# Questions Put to a Cupin: Redesigning a Small Helical Binder

The target is a cupin domain-containing protein from Bacilli, a member of a large family named for its barrel-like fold. The structures and effects described here all come from a structural model: they are likely, but no experiment has verified them.

Target sequence: MDAKEYIERLNLALHPEGGYFKEVYQAKDEYELAEGKRKYFTSIYFLLTPETKSHLHRLNHDEVWYYHDGASLKIHCLYPDGHYQLVKLGKNLVNGEQLSFVVPAGVIFGSELAEGKFALVETVK

Starting binder, 90 residues: MSQSLRVFLIFFNFIDKDNEDDVEILKIIHPELLRELREDKKSGSLNKEEVREFLEKMKKLEKEYREEYKNDDLADAFRAIIDDLEEVLQ

In silico complex, binder last:
């Protein structure tokens, strides 16, 4: 299945920051924070193409990335103590790719295709 | 040196010319980069030629954002980093 078929079959919308996305599920339960209520979690499909990078993000909560299909994906992480981690998300476990990765709260990160035509992931935060 | 300048260039390549939030990210990255280079200078491990090469790339980014993208906020953020790195080289 190629990127066009995924966009059509999953009804993905163009992401303002690039790539394609759809909110898959938003938990109905909430918990209280000083700044207001927050859902227990939200899940999103995200599809990257070669022209697409996720913008840089720094979140107040952990975000899990799950590989689904396509090429492998690079996640570039800059930790608060200044150290760098490169994570490859994909199915080639022999070559050190991971099926999932948790980006911890406070980490500055961005993602891009390692190679190929597309990558489909799901993120949960 | 605890971190390669190439790593910081990777993150600069993720900056979006139209995303105002990226100025805030540069403000977080800026002191981290400066701290590492000042520590390298103190320990005698600073590679001045590597820093000069990095500065040339930063000046190209500043010019691109200021003149081509017309984003003075991001260009000013890059200029602030450039000025501090020029001081480190002295």
């Amino acid at each position: 299945m190629d990127a066009k078929e995924y966009i059509e079959r999953l009804n993905l919308a163009l992401h303002p920051e690039g790539g394609y996305f759809k909110e898959v599920y938003q938990a109905k339960d909430e918990y209280e924070l000083a700044e207001g209520k927050r859902k227990y979690f939200t899940s999103i499909y995200f599809l990257l193409t070669p022209e697409t990078k996720s913008h840089l993000h720094r979140l107040n909560h952990d975000e899990v990335w799950y590989y689904h299909d396509g090429a492998s994906l690079k996640i570039h992480c800059l930790y608060p103590d200044g150290h760098y981690q490169l994570v490859k998300l994909g199915k080639n476990l022999v070559n050190g790719e991971q099926l999932s990765f948790v980006v911890p709260a406070g980490v500055i990160f961005g993602s891009e295709l390692a190679e190929g035509k597309f990558a489909l992931v799901e993120t949960v935060k | 040196m605890s971190q390669s300048l190439r790593v910081f260039l990777i993150f600069f390549n993720f900056i979006d010319k139209d995303n105002e939030d990226d100025v805030e990210i540069l403000k977080i990255i800026h002191p981290e980069l400066l701290r590492e280079l000042r520590e390298d200078k103190k320990s005698g491990s600073l590679n001045k030629e590597e820093v000069r090469e990095f500065l040339e790339k930063m000046k190209k980014l500043e010019k691109e954002y200021r003149e081509e993208y017309k984003n003075d906020d991001l260009a000013d953020a890059f200029r602030a980093i450039i000025d501090d790195l020029e001081e480190v080289l002295q």

How does the starting design sit? Two of its helices lie against a patch made of target strands (His76 to Tyr79, Gly82, Tyr84, Ile108, Gly110) and nearby loops (Lys53 to Arg58, Pro80, Asp81). From the binder's helix 1, Val7 touches target Tyr84, Ile10 touches His76, and Phe11 and Phe14 reach into the area around Leu56 and His76. From its helix 2, Ile25, Ile28 and Ile29 cover Leu56, Arg58, Leu78 and Ile108, while Glu32 rests on Gly82. In the loop between the helices, Asp16 hydrogen-bonds to target His55. This is the first parent sequence, and each design below changes one or two of the binder's residues.

## 1. F11E

Suppose there is budget only for variants that improve binding. Does F11E, in the middle of helix 1, qualify? It doesn't; predicted binding goes down, and by a wide margin, so the parent sequence stays. What was Phe11 doing? It lies against target residues Leu56, His76, Cys77, Leu78, Tyr84 and Ile108. With Glu11, the model finds no placement it trusts. A likely reason is that a negative charge is poorly suited to a largely nonpolar pocket.

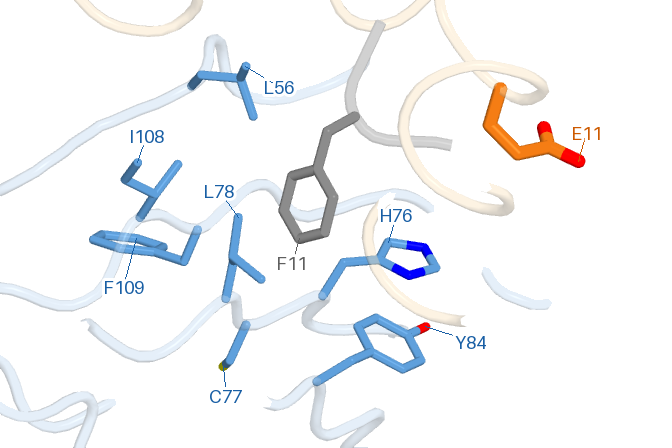
Close-up of F11E, with the variant laid onto the earlier design's pose: old side chain gray, new one orange, and target residues, including Leu56, His76, Leu78, Tyr84 and Ile108, blue. In every panel, a dashed line is a polar contact in that particular model; a bond that most other predictions lack is treated as absent in the text.

## 2. Q3F

Now go to the start of helix 1. Does Q3F gain or lose affinity for the target compared with the parent sequence? Neither; affinity is predicted to be conserved, and the parent sequence is kept. Yet something does change: Gln3 has no steady partner on the target, whereas Phe3 rests against target Tyr84. Why does the new aromatic contact bring no gain? The contacts alone don't say. It is a useful reminder that an added contact need not be an added benefit.

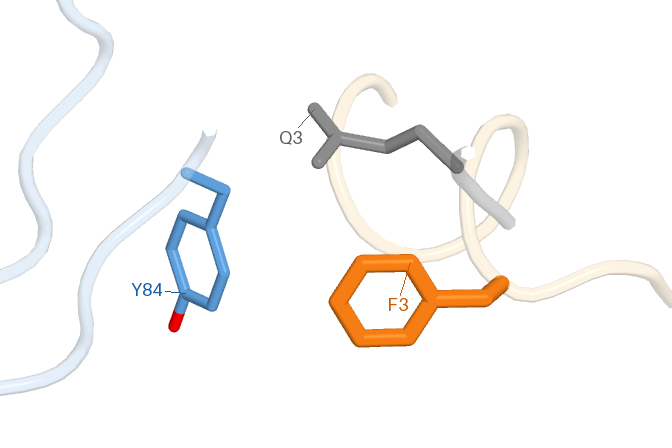
Close-up of Q3F, with the old binder laid onto the new pose, showing target residue Tyr84.

## 3. F11A

Return to position 11, this time with a small side chain. Is F11A likely to make the binder stickier toward the target? No, it is predicted to be less sticky, so the parent sequence stands. Alanine carries no charge, so what is missing? Phe11 spans six target residues, from Leu56 to Ile108, and Ala11 is left without a reliable modelled pose. The probable cause is lost size: a single methyl group cannot fill the space of an aromatic ring.

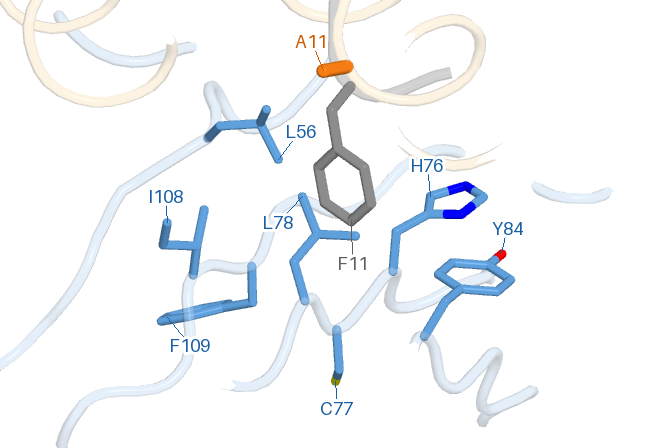
Close-up of F11A, showing target residues Leu56, His76, Cys77, Leu78, Tyr84, Ile108 and Phe109.

## 4. I10N

One residue earlier in helix 1 is Ile10. If only improvements can be funded, does I10N make the list? It doesn't; the model expects much weaker binding, and the parent sequence remains. Ile10 has just one listed contact, with target His76, but losing it seems to matter: with Asn10 the model no longer settles on a pose. Perhaps the polar amide is a poor replacement for a greasy side chain at this buried spot.

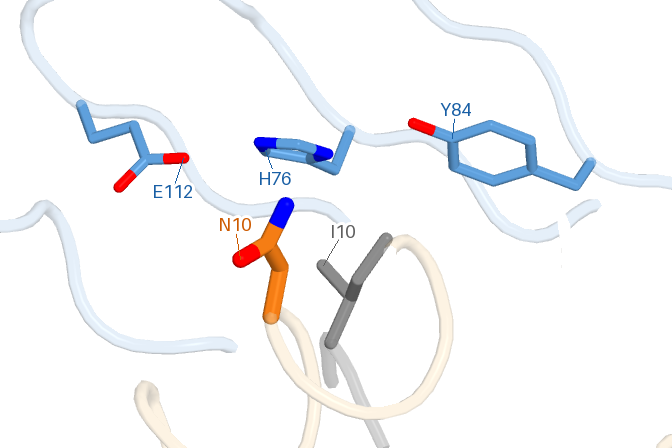
Close-up of I10N, showing target residues His76, Tyr84 and Glu112.

## 5. D22H

Cross to helix 2, near its start. Does D22H gain or lose affinity compared with the parent sequence? It gains affinity, according to the prediction, and becomes the new parent sequence. Asp22 only grazes target Leu56. The side chain of His22 lies against Leu56 and also hydrogen-bonds to its backbone. Elsewhere, the backbones of binder Phe14 and target Leu56 now pair, while Phe11 gives up its contact with Ile108. The gain plausibly comes from a larger side chain that can both pack and hydrogen-bond.

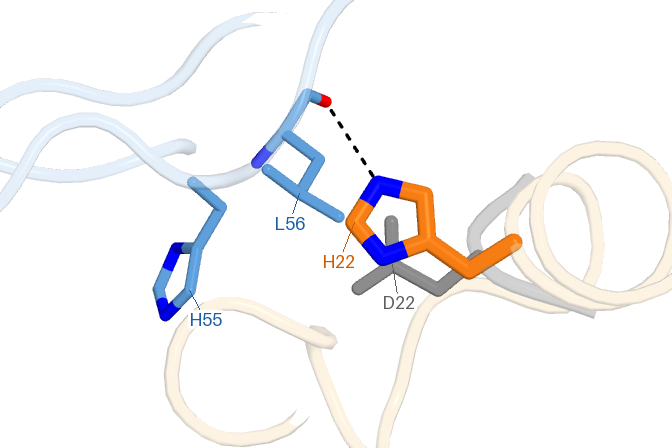
Close-up of D22H, showing target residues His55 and Leu56.

## 6. S43E

What about the far end of helix 2? Is S43E likely to make the binder stickier? No, stickiness is predicted to be unchanged, and the parent sequence carries on. Ser43 has no steady contact with the target, and neither does Glu43. The simplest reading is that this position lies outside the interface, so even a new charge has little to act on.

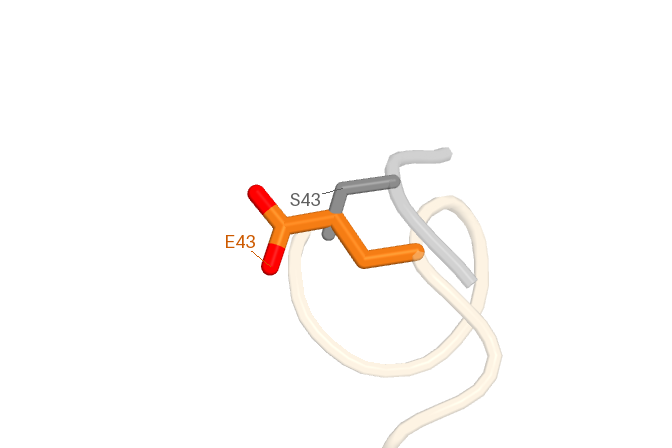
Close-up of S43E, with no target residue close enough to be drawn.

## 7. F14H

Back on helix 1, Phe14 is the next large aromatic. Would F14H earn a place among variants that must improve binding? It wouldn't; a large drop is predicted, and the parent sequence is retained. Phe14 lies over target residues Lys53, Leu56, His76, Gly110, Ser111 and Glu112. His14 keeps only Lys53 and Leu56, although its backbone still pairs with that of Leu56. Binder Ile29 also loses target Leu78. So a ring alone is not enough here, perhaps because histidine's is smaller and more polar.

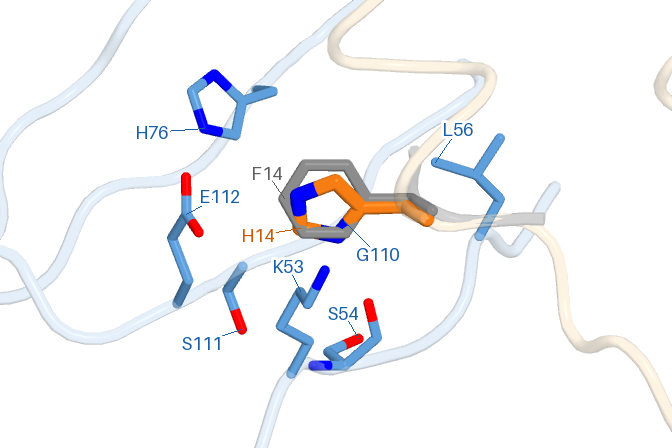
Close-up of F14H, showing target residues Lys53, Ser54, Leu56, His76, Gly110, Ser111 and Glu112.

## 8. H22L

His22 came in with an earlier substitution. Would a purely nonpolar side chain do as well? Compared with the parent sequence, H22L loses affinity, and the predicted loss is large, so His22 stays. Leu22 has no steady contact, giving up both the packing on target Leu56 and the hydrogen bond to its backbone. The side chain of binder Asn19 now bonds to that backbone, and Ile28 picks up Leu78, but Phe14 loses its backbone pairing, Asp16 its packing on His55 and Ile28 its contact with Arg58. Leucine cannot hydrogen-bond through its side chain, which probably accounts for part of the loss.

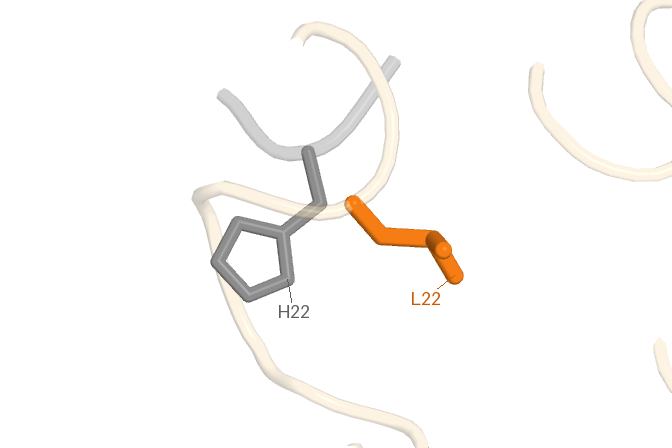
Close-up of H22L, with the old binder laid onto the new pose and no target residue close enough to be drawn.

## 9. F14K, I25L

Two substitutions arrive together: F14K on helix 1 and I25L on helix 2. Is the pair likely to make the binder stickier? No, it is predicted to be far less sticky, and the parent sequence holds. Phe14 has its broad contact with the target from Lys53 to Glu112, and Ile25 touches Leu56 and Ile108. In the variant, neither new side chain has a dependable pose. Which one is to blame? The pair cannot tell us, though a positive charge at position 14, close to target Lys53, is a reasonable suspect.

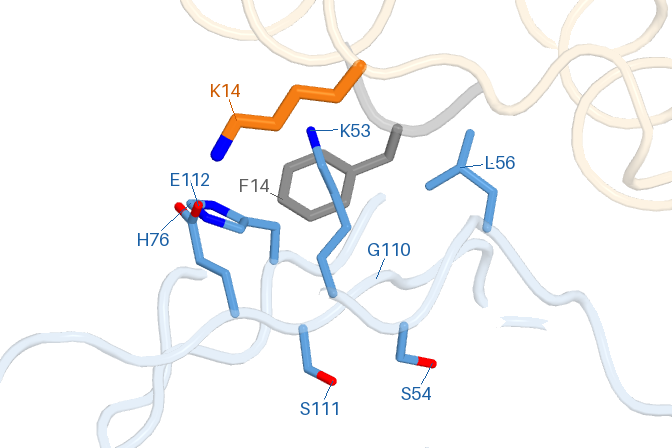
Close-up of F14K, with the variant laid onto the earlier design's pose, showing target residues including Lys53, Leu56, His76 and Glu112.

## 10. I15N, H22T

Another pair: I15N in the loop after helix 1, and H22T on helix 2. Do they qualify as an improvement? They don't; predicted binding falls steeply, and the parent sequence is unchanged. Ile15 makes only slight contact with target His55 and Leu56, while His22 both packs on Leu56 and bonds to its backbone. No trustworthy placement emerges for Asn15 or Thr22. Threonine is shorter than histidine and may not reach as well, but the two effects cannot be separated.

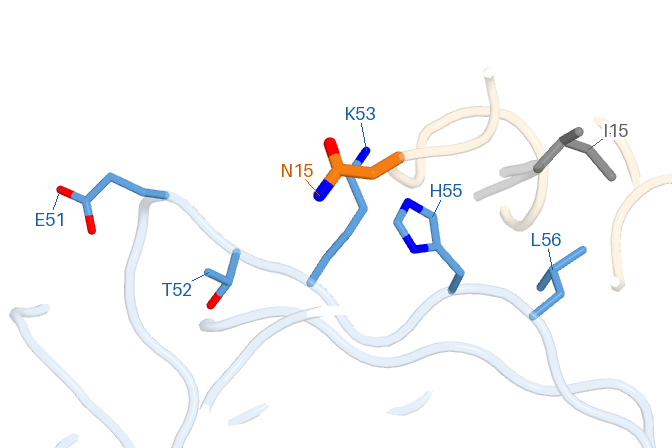
Close-up of I15N, with the variant laid onto the earlier design's pose, showing target residues Glu51, Thr52, Lys53, His55 and Leu56.

## 11. V7S

Near the start of helix 1, Val7 sits against target Tyr84. Does V7S gain or lose affinity relative to the parent sequence? It loses affinity, and heavily, in the model's estimate; the parent sequence remains. Here is the puzzle: Ser7 still touches Tyr84. The only other listed change is that binder Ile28 lets go of target Arg58. Serine is smaller and more polar than valine, so its contact may be worth less, but the contacts don't fully explain so large a fall.

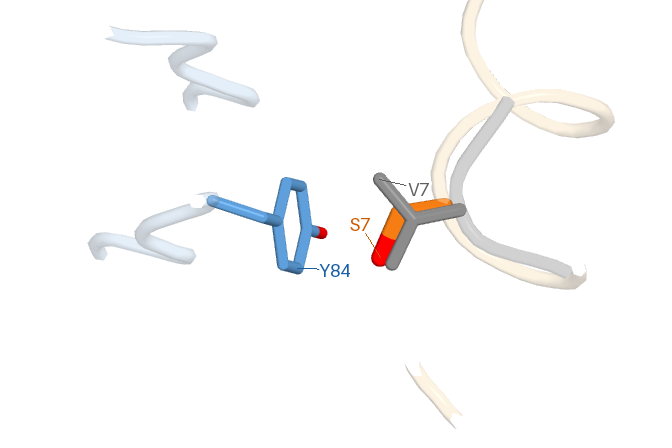
Close-up of V7S, showing target residue Tyr84.

## 12. F14T

Position 14 again, now with a small, uncharged side chain. Is F14T likely to be stickier? No, a much less sticky binder is predicted, and Phe14 stays in the parent sequence. The broad contact with target residues Lys53, Leu56, His76, Gly110, Ser111 and Glu112 is replaced by a pose the model cannot fix with confidence. Threonine is both short and partly polar, so it probably leaves much of this surface uncovered.

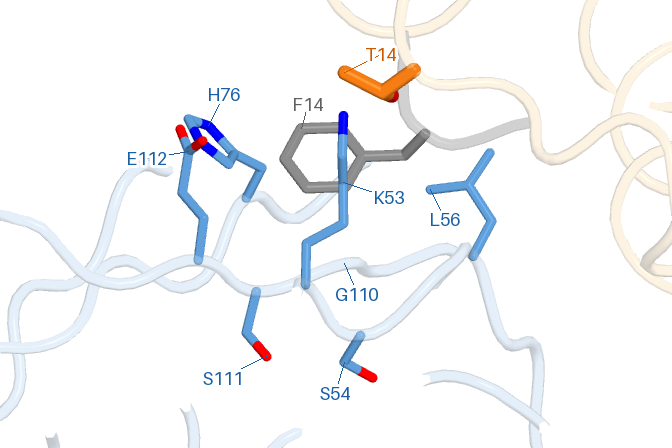
Close-up of F14T, with the variant laid onto the earlier design's pose, showing target residues including Lys53, Leu56, His76 and Gly110.

## 13. F11W, E36R

If glutamate and alanine fail at position 11, what of a bigger aromatic? F11W comes with E36R, on helix 2. Is this pair worth a budget reserved for better binders? It isn't; a severe loss is predicted, and the parent sequence stays. Phe11 touches target residues Leu56, His76, Cys77, Leu78 and Tyr84; Glu36 has no steady contact. Neither Trp11 nor Arg36 is placed with confidence. Tryptophan may be too bulky for the space phenylalanine fills, but E36R could share the blame.

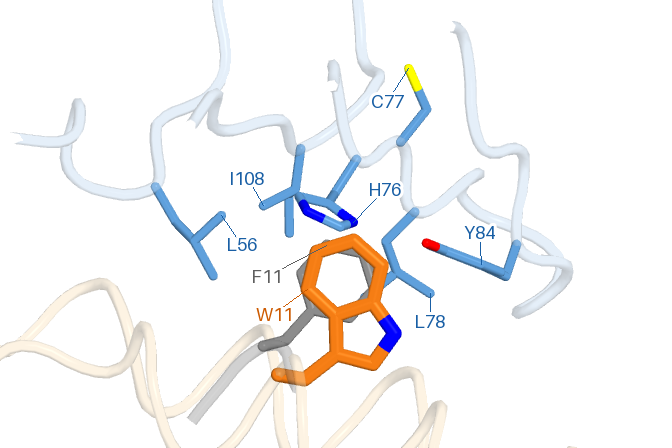
Close-up of F11W, showing target residues Leu56, His76, Cys77, Leu78, Tyr84 and Ile108.

## 14. I29V

How much can one carbon matter? I29V, on helix 2, puts that to the test: is affinity gained or lost compared with the parent sequence? It is lost, the model predicts, and the parent sequence keeps Ile29. Ile29 packs against target Leu78, and Val29 scarcely reaches it. Phe11 regains Ile108, but Glu32 loses Gly82. The shorter side chain probably leaves a gap beside Leu78, even though its nonpolar character is the same.

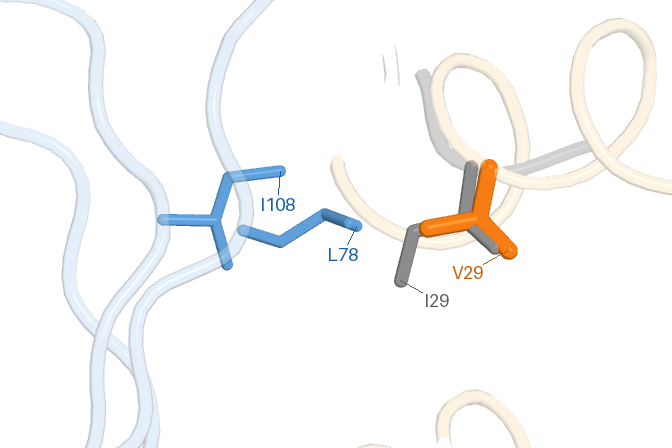
Close-up of I29V, showing target residues Leu78 and Ile108.

## 15. E32I

One turn further along helix 2 sits Glu32, against target Gly82. Is E32I likely to make the binder stickier? Yes, it is predicted to be stickier, and it becomes the new parent sequence, alongside D22H. Ile32 leaves Gly82 and rests on target Pro80 instead. Phe11 also touches Ile108 again, and Ile25 gains His57. A nonpolar side chain is a natural partner for proline, which plausibly helps.

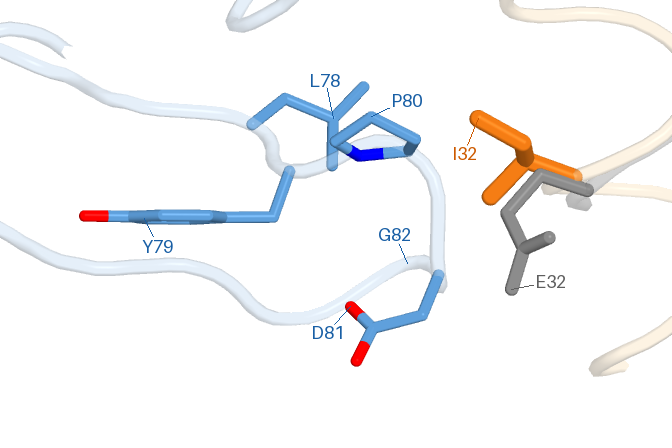
Close-up of E32I, showing target residues Leu78, Tyr79, Pro80, Asp81 and Gly82.

## 16. F14M, L55K

Position 14 returns with a flexible, nonpolar side chain: F14M, paired with L55K on helix 3. Does the pair qualify as an improvement? It qualifies; predicted binding goes up, and both substitutions enter the parent sequence. Met14 keeps target Leu56, His76 and Gly110 and adds Ser54, but gives up Lys53, Ser111, Glu112 and the backbone pairing with Leu56. Asn13 also loses its backbone bond to Lys53, and Ile15 its contact with Leu56. Position 55 has no steady contact before or after. Methionine may suit this surface by being long and nonpolar, but the pair leaves the credit unassigned.

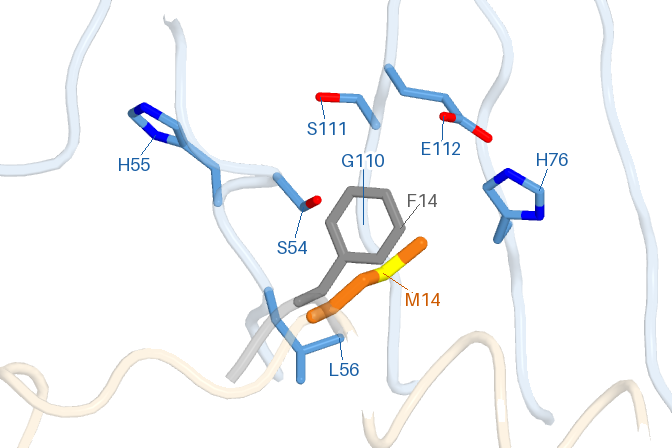
Close-up of F14M, showing target residues Ser54, His55, Leu56, His76, Gly110, Ser111 and Glu112.

## What this target wants from a binder

The overall best design carries D22H, E32I, F14M and L55K, and its predicted binding is far better than that of the starting design.

Final sequence: MSQSLRVFLIFFNMIDKDNEDHVEILKIIHPILLRELREDKKSGSLNKEEVREFKEKMKKLEKEYREEYKNDDLADAFRAIIDDLEEVLQ

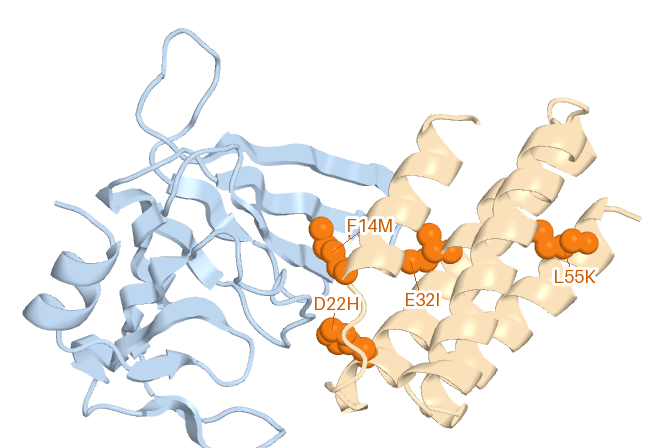
The whole final complex, with the target pale blue, the binder pale orange, and the side chains that differ from the start shown as orange spheres.

What do the predictions favor? Above all, a nonpolar face on helix 1. Position 11 favors phenylalanine over a charged or tiny side chain; tryptophan also fared badly, though only alongside E36R. Positions 7 and 10 favor valine and isoleucine over small or polar replacements. Position 14 favors a large nonpolar side chain: histidine and threonine fell far short, lysine did so in a pair, and methionine rose in a pair.

On helix 2, position 22 favors histidine, which both packs on target Leu56 and bonds to its backbone. Position 29 favors the full length of isoleucine beside Leu78, and position 32 favors isoleucine against Pro80. In the final model, Asp16 and Asp18 also form salt bridges with target Lys53, though no substitution tested either one.

What should be avoided? Charge or polarity in the pocket around target Leu56, His76 and Leu78, and side chains too short to fill it. Nor do the predictions favor counting on extra contacts at the edge: Phe3 gained one with Tyr84 and changed little.